Substitutions in a minibinder directed at a Clostridium helix-turn-helix domain

A tyrosine on one of the target's helices was the most distinctive residue of the site, offering a binder both an aromatic ring to lie against and a hydroxyl for hydrogen bonding. It belonged to a helix-turn-helix domain from Clostridium, and the binder was a 73-residue helical minibinder. No experiments informed this work, and every structure and effect on binding described here is a computational prediction.

The target sequence was: MNNKFLFEEFKKKNITISKLACECKLAYATCYDILSGKKKNPSISSVHKIASYLNISIDKLMEDGSDEKSCIED

The starting design was: SPEAQVYGRLKSPEAKRLFRETVRAIRGGASKATVEGMIKRVAKAIPSKSTADIAAAFLRDLFIEVEQARAAG

Co-folded model of the target and the binder:
Amino acid sequence: MNNKFLFEEFKKKNITISKLACECKLAYATCYDILSGKKKNPSISSVHKIASYLNISIDKLMEDGSDEKSCIED
Amino acid sequence: SPEAQVYGRLKSPEAKRLFRETVRAIRGGASKATVEGMIKRVAKAIPSKSTADIAAAFLRDLFIEVEQARAAG
Repeated sequence: MNNKFLFEEFKKKNITISKLACECKLAYATCYDILSGKKKNPSISSVHKIASYLNISIDKLMEDGSDEKSCIED
Repeated sequence: SPEAQVYGRLKSPEAKRLFRETVRAIRGGASKATVEGMIKRVAKAIPSKSTADIAAAFLRDLFIEVEQARAAG
């Protein structure tokens, strides 16, 4: 997951993590850990809720994991 | 609620008391300087750095939200 992209989009909304958690119906600690990068494997459900509220592409957010293998050459 | 969830992570009676006092001070209109000092005390009372960081972040969020609500009117 592209945590930098997620955090930058969150900052553009100019809201608190408390507001995000309330609107997404997620625990505060869950949102804090996801946005801070402490949660390495956030659930797809949690990520989907956050991405939907922030109006960002979940595919773009999650595709950065596939880019980690782009340098495989024979 | 975010407040109840964060409060529920606190283990010591001291951390719980300081957290509640800080929430009350924020909602009562305490200055930014006072609130930051209280947040430091809350964080020091929480042995887990992860939980301390979460509690401090929540209290800063609450301060921002309360101040925004007062400005709105």

That tyrosine, Y28, was flanked by target residues A27, A29 and Y32, with a stretch from T16 to C22 nearby. The binder approached through its first helix (P2, Q5, V6 and R9) and its fourth (D53, I54, A57, F58, D61, I64 and E65). Substitutions were always made in the binder, and each design was built on and compared with the current lead, initially the starting design.

The first design carried F58Q. In the fourth helix, F58 rested against target Y28 and hydrogen bonded to it through the backbone. The design ranked far lower, and no reliable binding pose emerged. Glutamine retains the same backbone, so the likely cause was the exchange of a nonpolar surface for a polar amide beside the tyrosine ring.

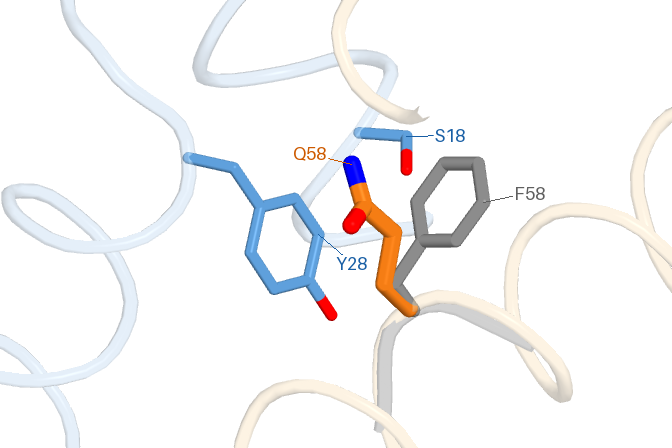
F58Q is shown near target S18 and Y28, with the old side chain gray, the new one orange and the target's residues blue. Each close-up shows one of several predicted models, with close polar atoms joined by dashes; the discussion ignores those that don't recur across predictions.

The neighbouring A57, which lay against target Y32 and made its own backbone hydrogen bond to Y28, was changed in A57I. Predicted binding was much worse, and the complex could not be modelled with confidence. Isoleucine branches immediately beside the backbone, and bulk placed there may have crowded the two tyrosines.

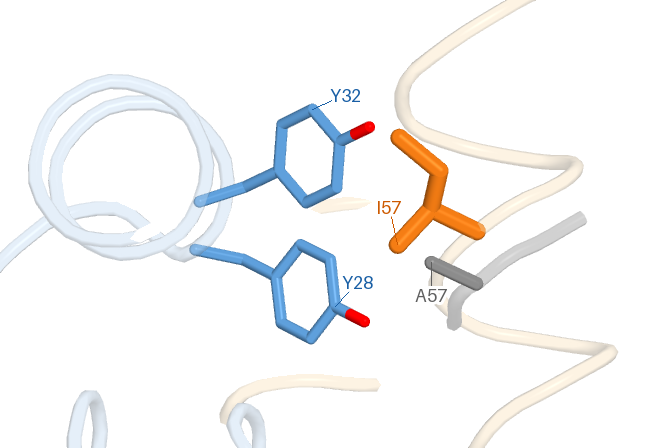
A57I is shown with target Y28 and Y32.

P2E replaced a proline at the start of the first helix that nestled among target S18, C22 and Y28. The modelled interface deteriorated. The glutamate still touched C22 and Y28 and gained a hydrogen bond to the C22 backbone, but no longer met S18. A compact, nonpolar ring probably suited this spot better than a flexible, charged chain.

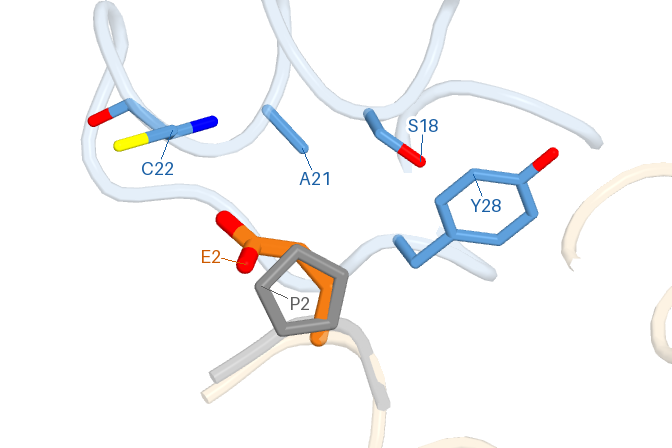
P2E is shown with target S18, A21, C22 and Y28.

D61N altered a fourth-helix aspartate that contacted target T16 and hydrogen bonded to Y28 and the backbone of I17. This design ranked far below the current lead and had no dependable pose. Backbone NH groups at the start of a helix, such as that of I17, are well served by a negative charge. Asparagine has nearly the same shape, but it is neutral and swaps an acceptor for a donor, which presumably disrupted this arrangement.

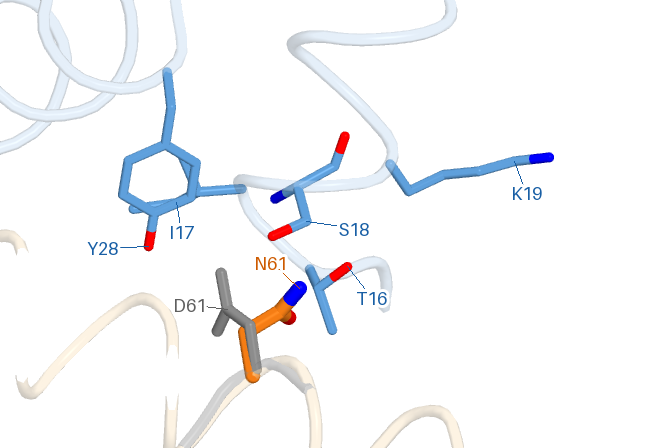
D61N, laid onto the earlier design's pose, is shown with target T16, I17, S18, K19 and Y28.

In A33E/A57R, a third-helix alanine with no persistent target contact was changed along with the alanine beside target Y28 and Y32. The pair was predicted to boost binding, and this design became the current lead. Binder E33 remained out of steady contact, whereas R57 lay along target I17 and Y32 and hydrogen bonded to the backbone of I72. The backbone bond from position 57 to Y28 was lost, as was the contact of binder I54 with target A29. Arginine, slender near the backbone, may have reached surface that alanine could not, although this design did not separate the two substitutions.

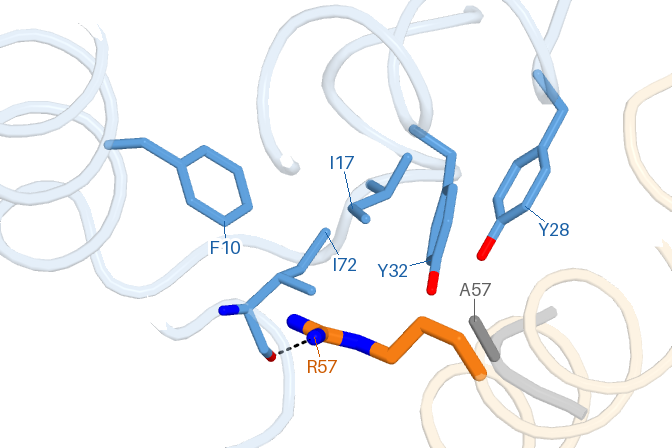
A57R is shown with target F10, I17, Y28, Y32 and I72.

Near the end of the fourth helix, Q68 had no lasting contact with the target and was replaced in Q68R. The design ranked higher and took over as the current lead. R68 hydrogen bonded to both the side chain and the backbone of target N14. Its greater length and donor-rich tip probably brought this loop within reach.

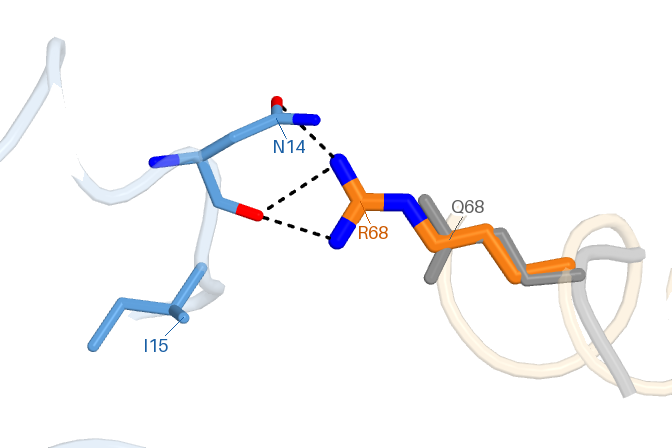
Q68R is shown with target N14 and I15.

F63Y added a hydroxyl to a fourth-helix ring that did not steadily touch the target. The ranking was essentially unchanged, and the substitution was not retained. Y63 also stayed clear of the target, so the hydroxyl apparently had no partner there.

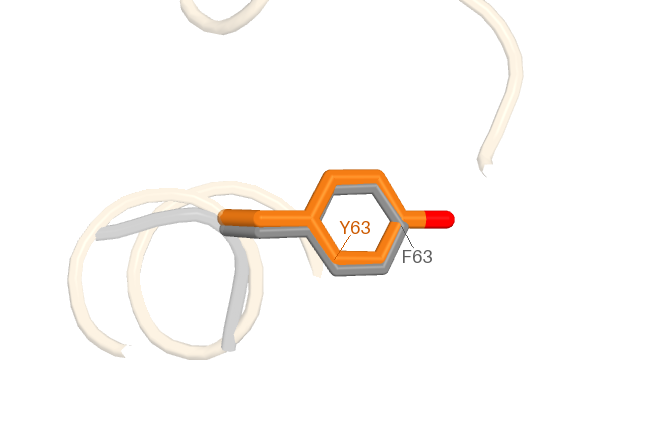
F63Y is shown, with no target residue close enough to be drawn.

E65Q removed the charge from a fourth-helix glutamate that leaned on target T16 and hydrogen bonded to it. The variant was predicted to bind worse. Q65 kept the contact but lost the hydrogen bond, suggesting that the threonine hydroxyl was better matched by a carboxylate than by an amide.

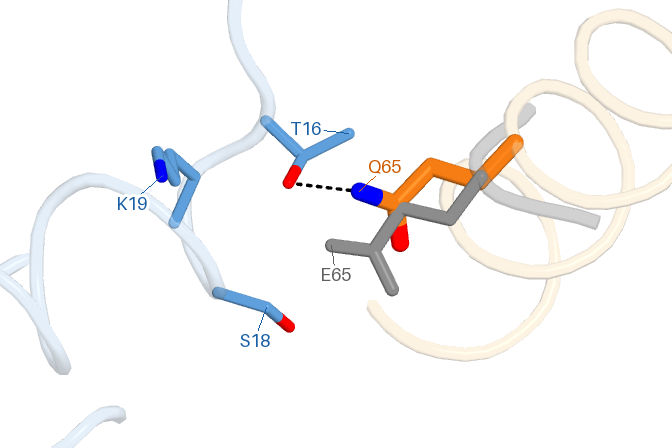
E65Q is shown with target T16, S18 and K19.

D61N was then made in the current lead, where the aspartate met target T16 and hydrogen bonded to Y28 and to the backbones of both I17 and S18. The predicted loss of binding was large, again with no trustworthy pose. The substitutions acquired in the meantime had evidently not reduced the dependence on this carboxylate.

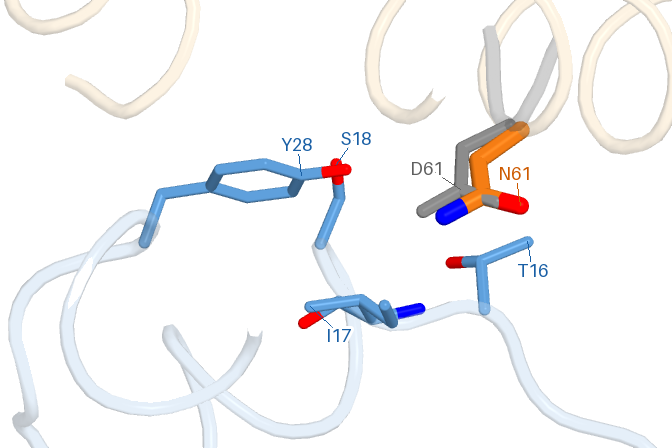
D61N, placed on the earlier design's pose, is shown with target T16, I17, S18 and Y28.

P2Q/F58V changed both the proline among target S18, C22 and Y28 and the phenylalanine against Y28. The design ranked much lower and could not be placed convincingly on the target. Valine, though nonpolar, is short and branched and may have left the tyrosine poorly covered, but the loss of the proline could also have contributed.

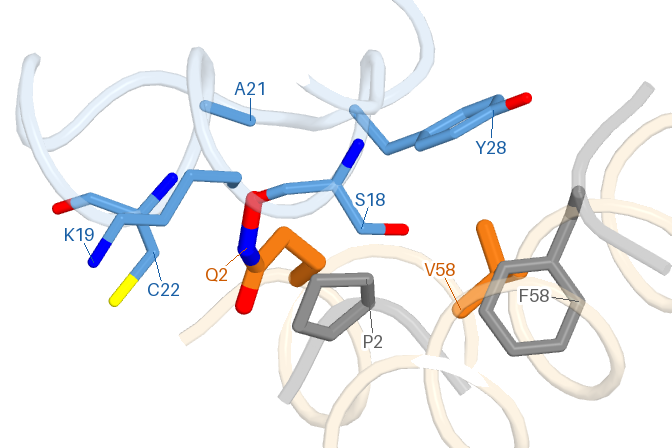
P2Q/F58V is shown with target S18, K19, A21, C22 and Y28.

R57F/I64R replaced the arginine that contacted target I17, Y32 and the I72 backbone, together with a fourth-helix isoleucine resting on T16. The modelled interface deteriorated sharply. F57 lay against I17, Y32 and I72 without the hydrogen bond, while R64 left T16 to form a salt bridge with target D74. That pairing with the chain's terminal residue, likely a mobile one, may have been poor compensation for uncovering T16, but neither substitution could be blamed alone.

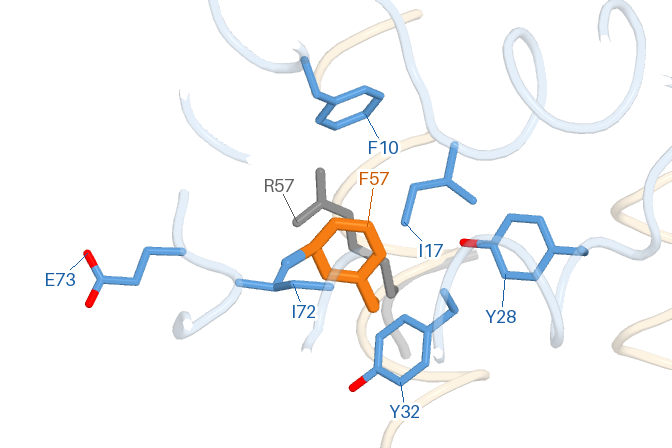
R57F is shown with target F10, I17, Y28, Y32, I72 and E73.

D53S shortened a fourth-helix aspartate that formed a salt bridge with target K38. Predicted binding remained about the same, and the current lead was kept. S53 only grazed target Y32 and E73. The salt bridge therefore seemed to contribute little, as is common for charge pairs exposed to water.

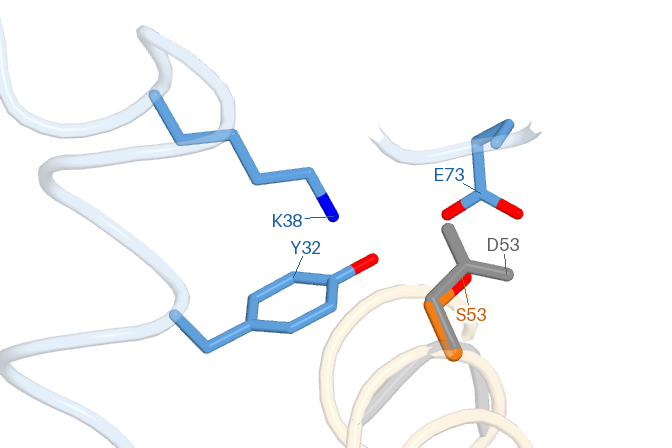
D53S is shown with target Y32, K38 and E73.

Q5M/D53L put nonpolar side chains in place of Q5, which hydrogen bonded from the first helix to the backbone of target Y28, and of the aspartate paired with K38. The design ranked far lower, with no credible pose. Since serine had been tolerated at 53, suspicion fell on methionine's inability to make the Q5 hydrogen bond, though leucine may have carried a cost of its own.

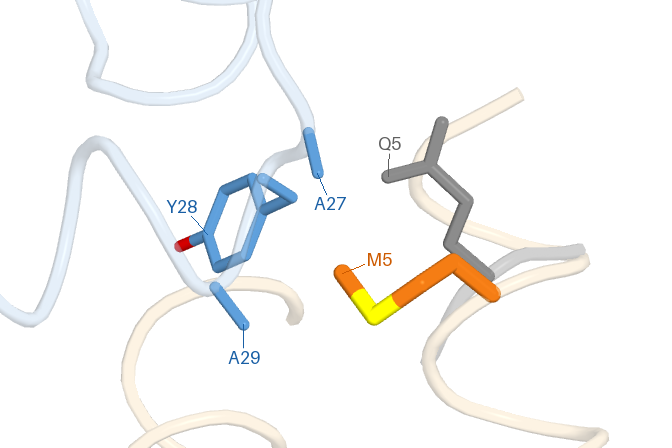
Q5M, laid onto the earlier design's pose, is shown with target A27, Y28 and A29.

R57H exchanged the arginine lying on target I17 and Y32, and bonded to the I72 backbone, for a smaller polar ring. The design ranked level with the current lead and was not adopted. H57 touched all the same residues without the hydrogen bond, implying that coverage of I17 and Y32 mattered more than that bond.

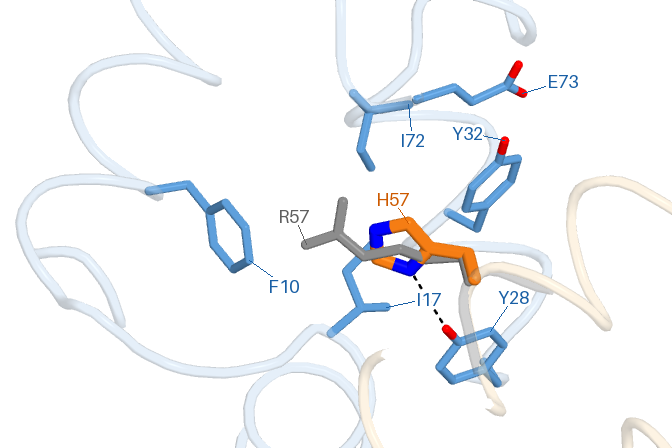
R57H is shown with target F10, I17, Y28, Y32, I72 and E73.

In the fourth helix, R60 formed a salt bridge with target E73, and it was replaced in R60W. The substitution was predicted to diminish binding greatly. W60 found no stable contact with the target. Losing a positive charge near the target's acidic tail was one possible cause, and the bulk of tryptophan was another.

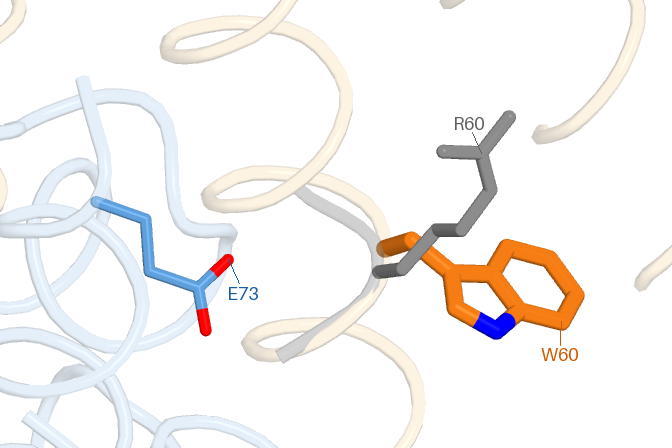
R60W is shown with target E73.

D53L/E65T changed the aspartate paired with target K38 and the glutamate bonded to T16. The design ranked lower. L53 merely brushed target Y32, and T65 had only marginal contact with T16. The loss of the T16 hydrogen bond echoed E65Q and could explain the decline, although the substitutions were not separated. The survival of a pose with L53 also pointed toward Q5M as the larger problem in Q5M/D53L.

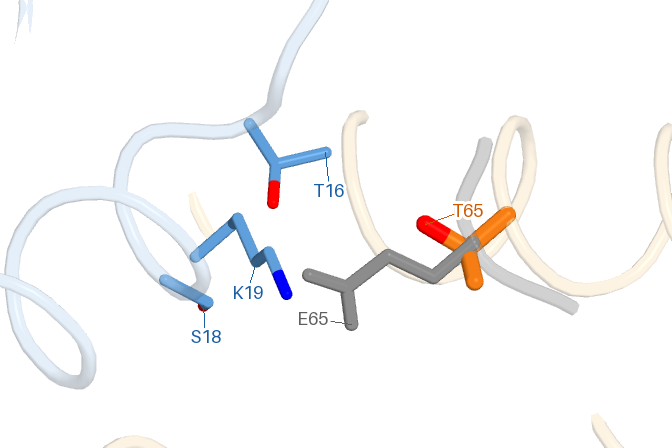
E65T is shown with target T16, S18 and K19.

F58M substituted a flexible, sulfur-containing chain for the ring against target Y28. The modelled interface improved, making this design the current lead. M58 preserved both the side-chain contact and the backbone hydrogen bond with Y28. Binder V6 lost touch with that tyrosine, but D61 gained contact and a further hydrogen bond with target S18. Methionine, less polar than glutamine and longer than valine, may have covered the tyrosine while letting the helix settle closer to S18.

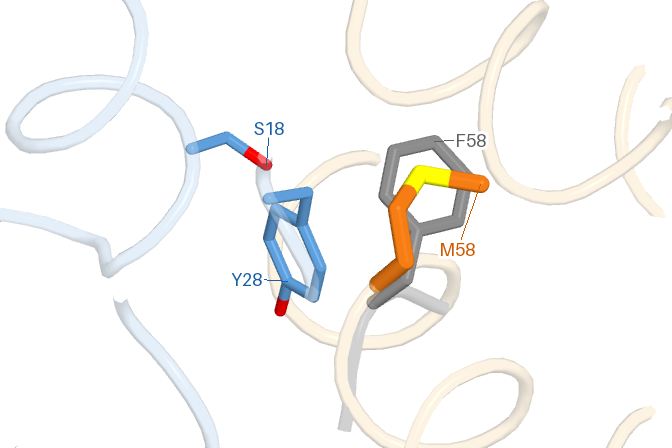
F58M is shown with target S18 and Y28.

Q5I/R9Y altered two first-helix residues, the glutamine bonded to the backbone of target Y28 and an arginine that by now scarcely reached A29. The variant was predicted to bind far worse, and its position on the target was unresolved. As in Q5M/D53L, the Q5 hydrogen bond could no longer form, but an effect of the new tyrosine could not be excluded.

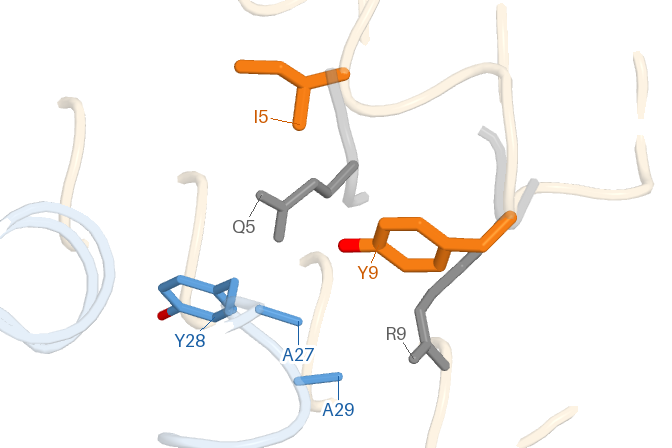
Q5I/R9Y, placed on the earlier design's pose, is shown with target A27, Y28 and A29.

R57A restored the original alanine in place of the arginine spanning target I17 and Y32. The design ranked lower and was not kept. A57 regained the backbone hydrogen bond to Y28 and still touched Y32, but fell short of I17. Because binder E33 was unchanged, this reversal showed that arginine itself was favored over alanine, probably for its reach to I17.

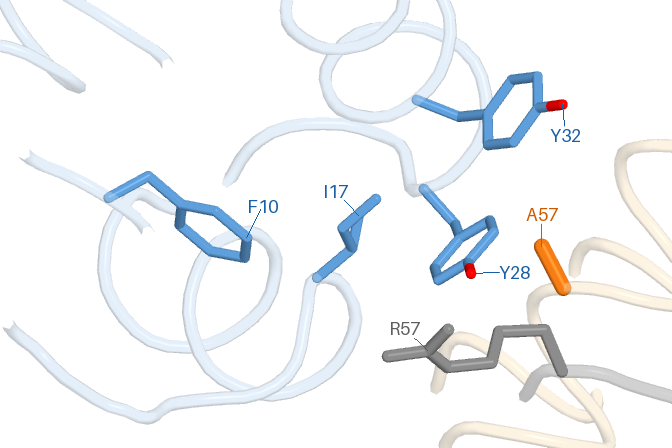
R57A is shown with target F10, I17, Y28 and Y32.

The best design overall carried A33E/A57R/F58M/Q68R. It ranked far higher than the starting design, and its interface was predicted with confidence.

Its sequence was: SPEAQVYGRLKSPEAKRLFRETVRAIRGGASKETVEGMIKRVAKAIPSKSTADIAARMLRDLFIEVERARAAG

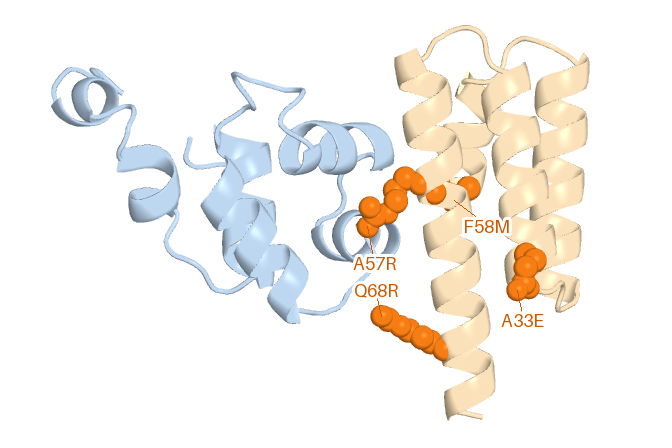
The final complex is shown with the target pale blue, the binder pale orange and the side chains that differ from the start as orange spheres.

Taken together, the predictions favored a binder that enclosed target Y28 and anchored an aspartate beside it. Binder D61, bonded to Y28 and to the I17 and S18 backbone, did not tolerate even asparagine. Around the tyrosine, the preferred residues were proline at 2 and a sizeable nonpolar side chain at 58, where methionine surpassed phenylalanine, with the unvaried I54 alongside. Position 57 was best filled by arginine or histidine covering target I17 and Y32. Glutamate was favored at 65 for target T16, and arginine at 68 for N14 and at 60 near the acidic tail. Glutamine at 5 and isoleucine at 64 appeared worth keeping, although they were replaced only in combinations, while serine at 53 and tyrosine at 63 made little difference. The predictions argued against neutralizing D61 or E65, placing a polar amide at 58, introducing isoleucine at 57 or tryptophan at 60, and assuming that a new hydrogen bond or salt bridge would repay the loss of close packing.